Nanobody variants against a DUF1569 domain-containing protein

A phenylalanine at the start of a short, greasy helix is the landmark of this site on the target, a DUF1569 domain-containing protein from Planctomycetota. Just before it runs a loop with backbone groups open to hydrogen bonding. The structures here are predictions, and every effect on binding is computed from them rather than measured.

Target: MENLFDPGAPERVLARLDRLRPDSGREWGRMDPAQMMAHCALGLEAATGDAVLDRSFLARMLGRFFRGILLGPKPFSRNSPTHPLLVMRTPRDFGREKVRLAAAIRKFQEAGPASAARFEHALIGRMTGAEWGLLQQKHLDHHLRQFGV

Starting nanobody: QVQLVESGGGLVQTGDSLRLSCAASGRTFNIVDMGWFRQAPGKERELVAAISVALGITYYADFAKGRFTISRDNAKNMLYLRMSSLKPEDTAVYYCAADGAIVTDRRITLERYWGQGTQVTVSS

Here is the predicted structure of the unmutated complex.
């Protein structure tokens, strides 16, 4: 699995994003393409300080047990639960959310691993910059594959 | 705003079973975690069991494993704790707790709600 901090990796993700259409069919899950982009952008924005995602009391206690699944080499399974607060349920504008996600990807890569390490993940908490880059790559790959791109 | 009201506490004997109930009302659809905590006199409040919609799991403290069962009835907005094989050291005030989310476009903040507690006393 690539790391989003690797040279060329953000460009490859952005190229996949450009193939996404408002009417792209989903292979799994319930979000439409615009909702998926908002969902992914929120995760990246938490790693750049542009979003605030509090951790629940169980996430604080148990999130560390999910590190192996989230940061392991295997892609996420289609049956992986999405945090219900991160499931986007309201209608969203495809064009606006695409611009938002593209900007979040670029800002995350430009800020770099040391900057990302300052922020906590909503489930697993503190991560290194390299772990952030791996997690965001895996997460984007998962959702892009969700829509066949 | 979420209100939590516990019931079902009381005085029981060692070895008995008891079921605690927690009725949640208000803006309950934003609840992400619910759980039971307990506090014995002179001790800190400790987690007994919890259920997370976000993680798809239930959690039990070591002292509760095999003896206590947490469950949730989403249709009734109820949380339950079935306690069996009760021991005197289980004597405590039991509190229902919930984390409820306040969600905006770029901010998910959590507000913790507590019930007033229900006393469980286990005699020898």
């Amino acid at each position: 699995m690539e790391n989003l901090f690797d040279p060329g990796a953000p460009e490859r993700v952005l190229a996949r994003l450009d193939r996404l259409r408002p009417d792209s069919g989903r292979e799994w899950g319930r979000m439409d393409p615009a909702q998926m982009m908002a969902h992914c952008a929120l995760g990246l924005e938490a790693a750049t300080g542009d979003a605030v995602l509090d951790r629940s009391f169980l996430a604080r206690m148990l999130g560390r047990f999910f590190r192996g699944i989230l940061l392991g080499p295997k892609p996420f399974s289609r049956n992986s639960p999405t945090h219900p607060l991160l499931v986007m349920r309201t209608p969203r504008d495809f064009g606006r959310e695409k611009v938002r996600l593209a900007a979040a990807i670029r800002k995350f890569q430009e800020a770099g691993p040391a900057s990302a390490a300052r922020f906590e993940h909503a489930l697993i908490g503190r991560m290194t910059g390299a772990e952030w880059g791996l997690l965001q790559q895996k997460h984007l790959d998962h959702h892009l594959r969700q829509f066949g791109v | 705003q979420v209100q939590l009201v516990e019931s079902g506490g009381g005085l029981v004997q060692t070895g008995d079973s008891l079921r605690l109930s927690c009725a949640a009302s208000g803006r309950t659809f934003n609840i992400v975690d619910m759980g039971w905590f307990r506090q014995a006199p002179g001790k800190e409040r400790e987690l007994v069991a919890a259920i997370s919609v976000a993680l798809g799991i239930t959690y039990y403290a070591d002292f509760a494993k095999g003896r206590f069962t947490i469950s949730r009835d989403n249709a009734k907005n109820m949380l339950y704790l079935r306690m069996s094989s009760l021991k005197p050291e289980d004597t405590a005030v039991y509190y229902c707790a919930a984390d409820g989310a306040i969600v905006t476009d770029r901010r998910i903040t959590l507000e913790r709600y507590w019930g007033q507690g229900t006393q469980v006393t286990v005699s020898s």

Numbering is sequential along each chain, with no antibody scheme applied. The landmark is target F57, and the loop spans target D50 to S56. The reference is the best design so far, initially the starting nanobody, and every change is made to it.

1. V53M and D99M. Binder V53 in CDR2 rests on target P84, while D99 in CDR3 lies against target F57 and hydrogen-bonds to its backbone. The model says the pair weakens the interface, so both are dropped. M53 finds no steady partner, M99 only grazes F57, and binder F37 and R112 also come off that ring. Methionine cannot replace the carboxylate's hydrogen bond, a plausible cost, though either change could be responsible.

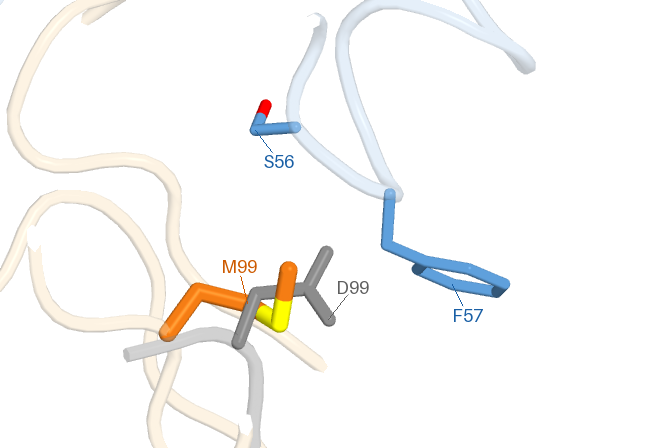
D99M beside target S56 and F57, with the old side chain gray, the new one orange and target residues blue, as in all close-ups. Here and below, any dashes link polar atoms that lie close in one sampled model; the text goes by what most predictions agree on, which may be fewer bonds.

2. R112I. This CDR3 arginine leans on target F57. The predicted effect on binding is neutral, and the reference stays. Isoleucine meets the same ring, suggesting that the contact needs only a nonpolar surface.

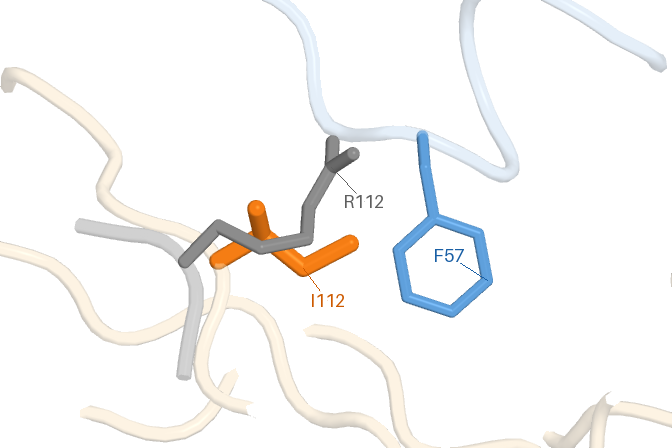
R112I beside target F57.

3. S52R and Y59N. In CDR2, binder S52 touches target L58, and Y59 covers target L58, M61 and L62 on the helix. Under this pair, predicted affinity goes down, and neither is kept. R52 hydrogen-bonds to target S56, and N59 retains M61 and L62, but both leave L58. Poorer coverage of that leucine may outweigh the new polar contact.

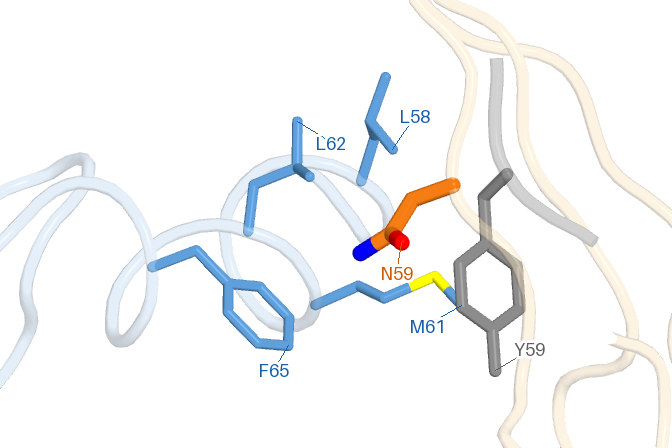
Y59N with target L58, M61, L62 and F65.

4. R107D. Binder R107 in CDR3 sits against V52 of the target loop. The model says this charge reversal leaves the interface about as strong, so the reference stands. D107 keeps the contact and hydrogen-bonds to the V52 backbone, and binder T109 also reaches V52. Meanwhile binder R106 loses its backbone bond to V52 and its packing on target E45 and A51. The gains and losses may cancel.

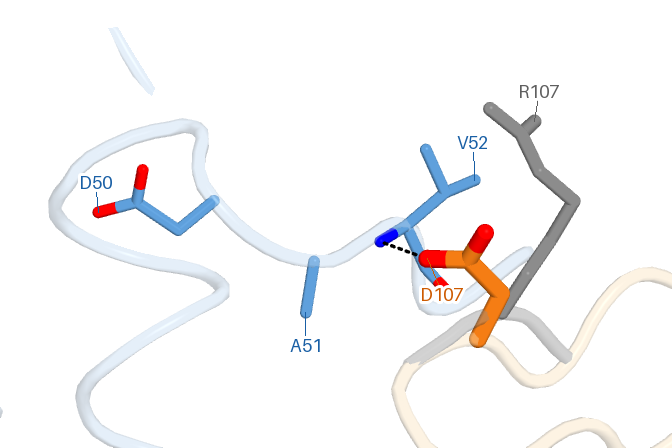
R107D with target D50, A51 and V52.

5. A54R and D99E. Binder A54 in CDR2 touches target H83, and D99 holds the ring and backbone of target F57. The computed effect is favorable for binding, and this variant becomes the reference. E99 preserves both interactions and adds contact with target S56. R54 settles on target P84, as does binder L55, although the arginine comes near the like charge of target R89. The longer acid may fit the end of the loop better, but the gain belongs to the pair.

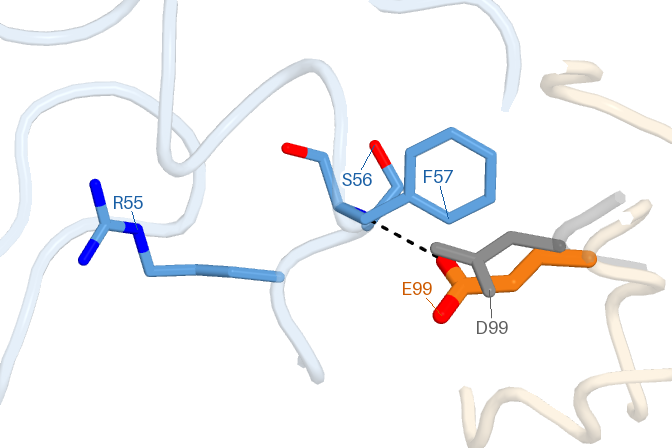
D99E with target R55, S56 and F57.

6. M34V and Y59S. Binder M34 in CDR1 only brushes target F57, and Y59 now lies on target M61 and L62. Under these changes, expected affinity holds steady, and they are not carried forward. V34 remains marginal and S59 still reaches both helix residues. Binder I57 gains target L62 and binder A97 gains F57, while T109 leaves target D54. The tyrosine ring seems dispensable here, perhaps because neighbors make up the packing.

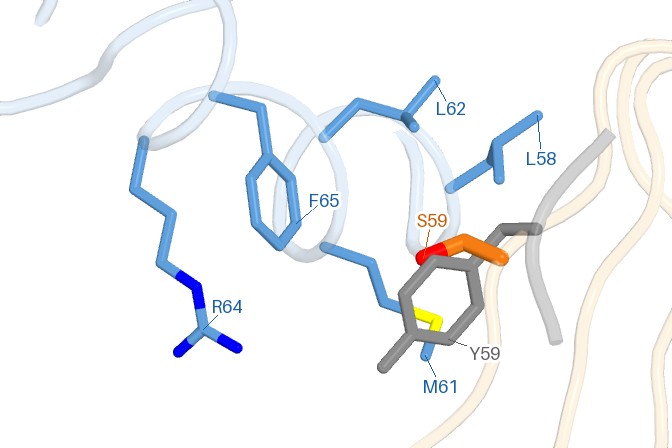
Y59S with target L58, M61, L62, R64 and F65.

7. R54A and R107F. Binder R54 rests on target P84 near R89, and R107 on target V52. The model says the combination weakens the interface, so both arginines stay. A54 still touches P84, without the like-charge pairing, and F107 still touches V52. The contacts do not explain the decline, and neither change is tested alone.

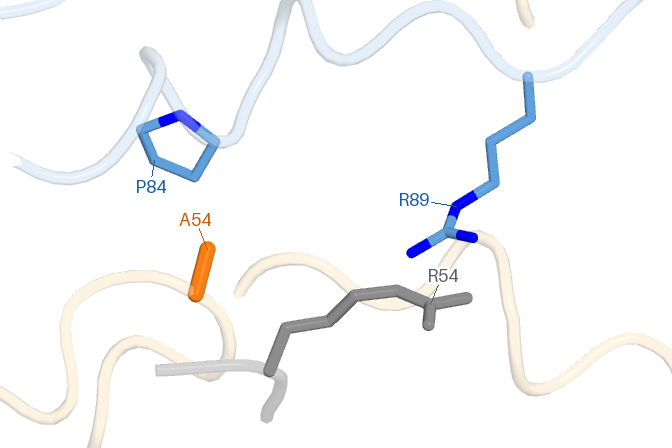
R54A with target P84 and R89.

8. R107Y and E111D. Binder R107 contacts target V52, while E111, also in CDR3, has no steady partner. The predicted effect is unfavorable for binding, and the reference is unchanged. Y107 stays on V52 and D111 remains out of contact. Elsewhere, binder R54 slips off target P84 and T109 off target D54. As in variant 7, a ring at 107 accompanies a decline, again with a second change present.

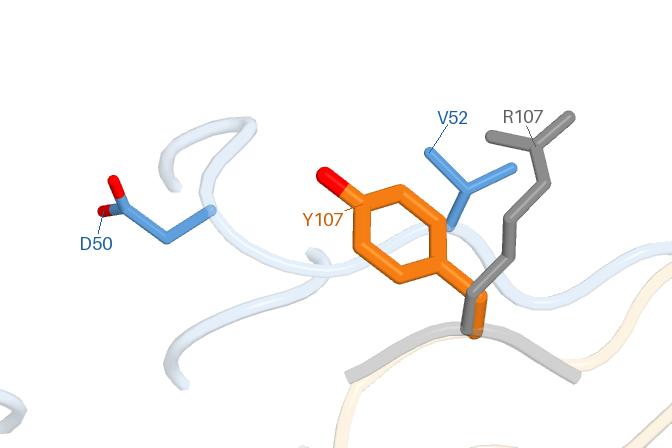
R107Y with target D50 and V52.

9. N30S. This CDR1 asparagine makes no lasting contact with the target. Under N30S, modelled affinity holds steady, and the reference stays. Serine makes none either, as expected for a position outside the interface.

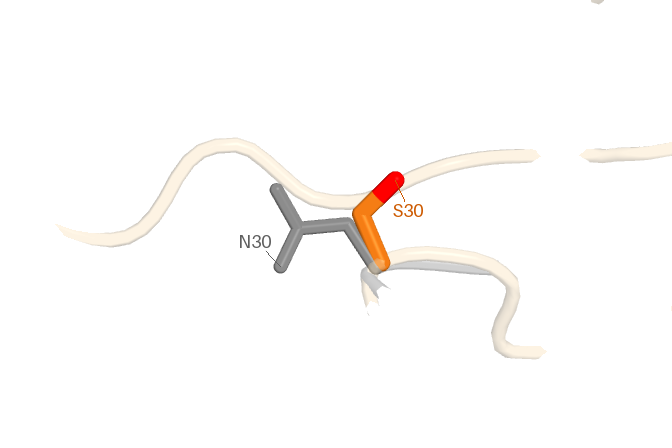
N30S, with no target residue close enough to be drawn.

10. R107Y. The arginine against target V52 is now replaced on its own. The model says this weakens the interface, and it is dropped. Tyrosine still meets V52, while binder T109 loses target D54, but variant 6 shed that contact without penalty. Since arginine and aspartate perform similarly here, the position may prefer a charged side chain to a bulky ring. E111D is evidently not needed for a decline like that of variant 8.

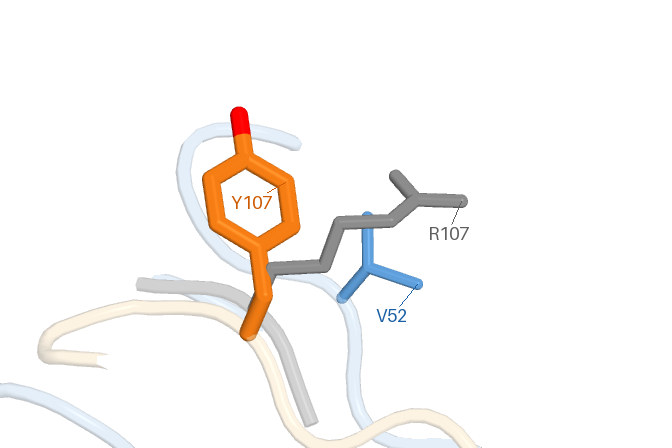
R107Y beside target V52.

11. R106V and R107M. Binder R106 in CDR3 lies along target E45 and A51, forms a salt bridge with E45 and pairs backbones with target V52, while sitting near the like charge of target R100. R107 touches V52. The computed effect is unfavorable for binding, so both arginines remain. V106 keeps A51 and the backbone bond but loses E45, and M107 hardly reaches V52. Binder D105 gains a backbone hydrogen bond to R100. The missing salt bridge is a likely cost, though the weaker contact at 107 may share in it.

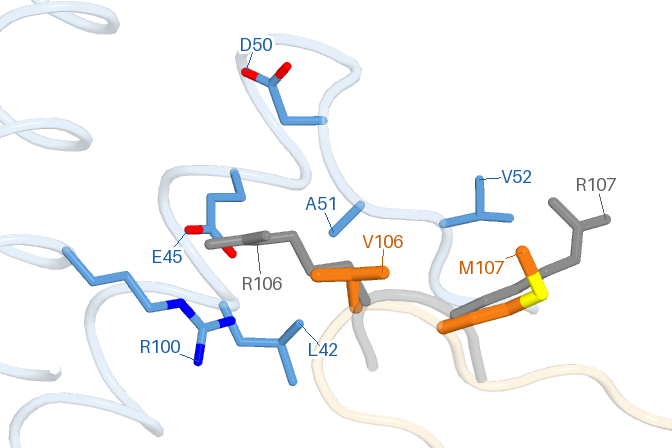
R106V and R107M with target L42, E45, D50, A51, V52 and R100.

12. E99F. Binder E99 touches target S56 and F57 and hydrogen-bonds to the F57 backbone. Under E99F, predicted affinity goes down, and glutamate stays. F99 meets the target ring but gives up S56 and the hydrogen bond. Binder D33 picks up a bond to that backbone, yet L110 loses target R55 and R112 loses F57. Together with the methionine result, this suggests that position 99 needs a hydrogen-bond acceptor more than extra hydrophobic bulk.

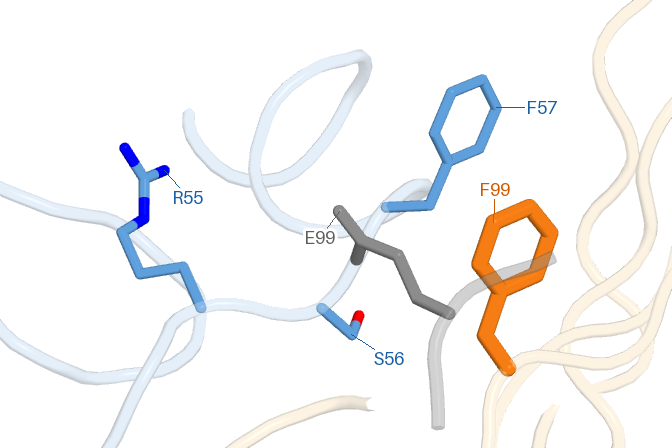
E99F with target R55, S56 and F57.

13. S52N. In the current reference, binder S52 only skims target L58. The model says the change leaves the interface intact, with no gain to carry forward. Asparagine lightly touches L58 and target P84. A small polar residue seems to be accommodated while contributing little.

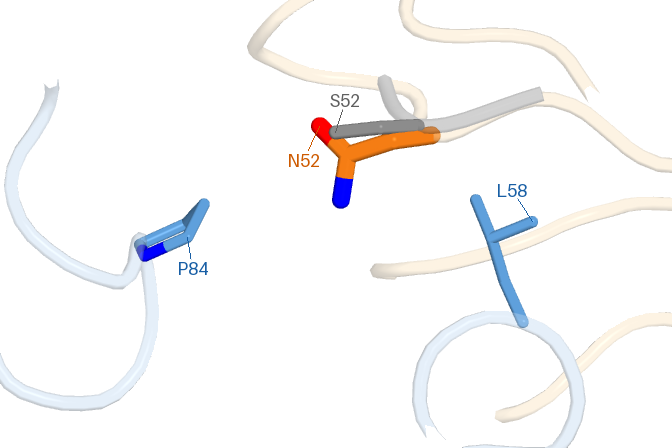
S52N with target L58 and P84.

14. R112L. Binder R112 still leans on target F57. The expected effect is neutral for binding, and arginine stays. Leucine keeps the contact, as isoleucine did, again implying that the charge matters little.

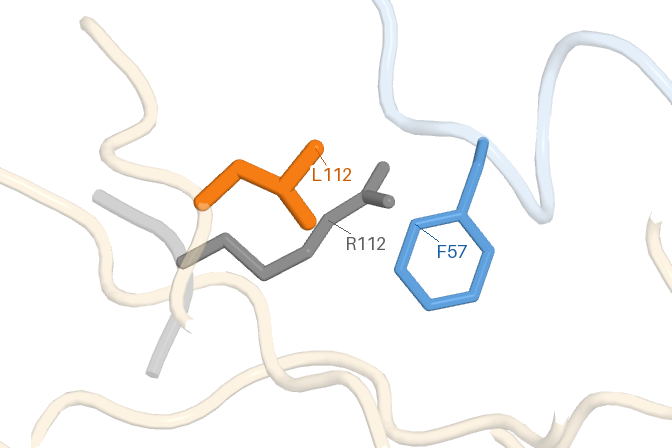
R112L beside target F57.

15. L110Y. Binder L110 in CDR3 lies along target D54, R55 and S56, with a backbone hydrogen bond to D54. Under L110Y, predicted affinity goes up, and the variant becomes the reference. Tyrosine covers the same stretch and extends to target L85, though the hydrogen bond no longer appears and T109 leaves D54. Binder V103 also gains L85, R106 gains target L42, and I57 gains target L62. The larger ring probably helps by bridging the loop and the L85 patch.

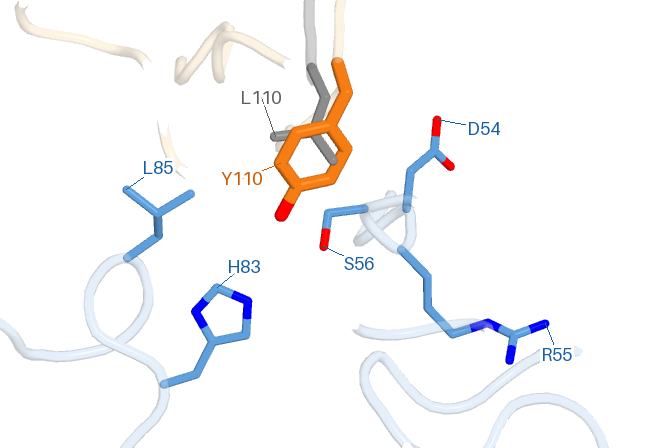
L110Y with target D54, R55, S56, H83 and L85.

The best design overall is variant 15, carrying A54R, D99E and L110Y. Its interface is confidently modelled, and it is predicted to bind far better than the start.

Final nanobody: QVQLVESGGGLVQTGDSLRLSCAASGRTFNIVDMGWFRQAPGKERELVAAISVRLGITYYADFAKGRFTISRDNAKNMLYLRMSSLKPEDTAVYYCAAEGAIVTDRRITYERYWGQGTQVTVSS

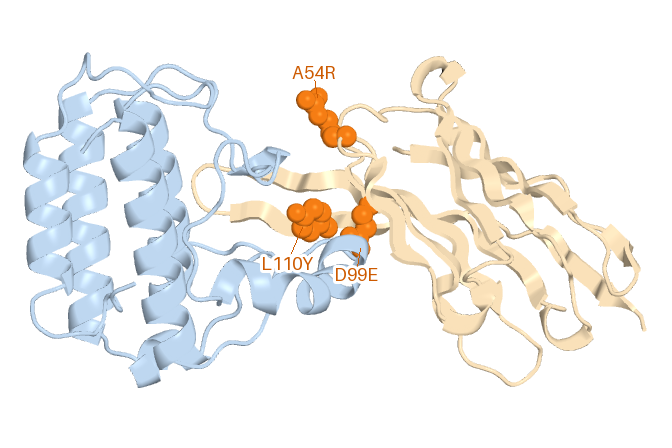
The final complex, with the target pale blue, the binder pale orange and the side chains that differ from the start as orange spheres.

The predictions favor a binder that surrounds target F57 with packing surface while satisfying the nearby polar groups. Binder F37, A50 and position 112 meet the ring, with arginine, isoleucine or leucine serving at 112. The acids D33 and E99 supply hydrogen bonds to target S56 and the F57 and L58 backbone. Binder L47, I57 and Y59 cover the helix around target M61 and L62, though the ring at 59 appears replaceable.

Along the target loop, the models favor backbone pairing by binder R106 and I108 with target V52 and D54, a positive side chain at 106 facing target E45, and tyrosine at 110 reaching target L85 alongside binder A101 and V103. R54 arrives with a gain but has no steady contact in the final model, so its role is uncertain. The predictions argue against hydrophobic replacements for the acid at 99 and against aromatic rings at 107. Less firmly, since these were changed only in pairs, they discourage giving up the E45 salt bridge or withdrawing from target L58.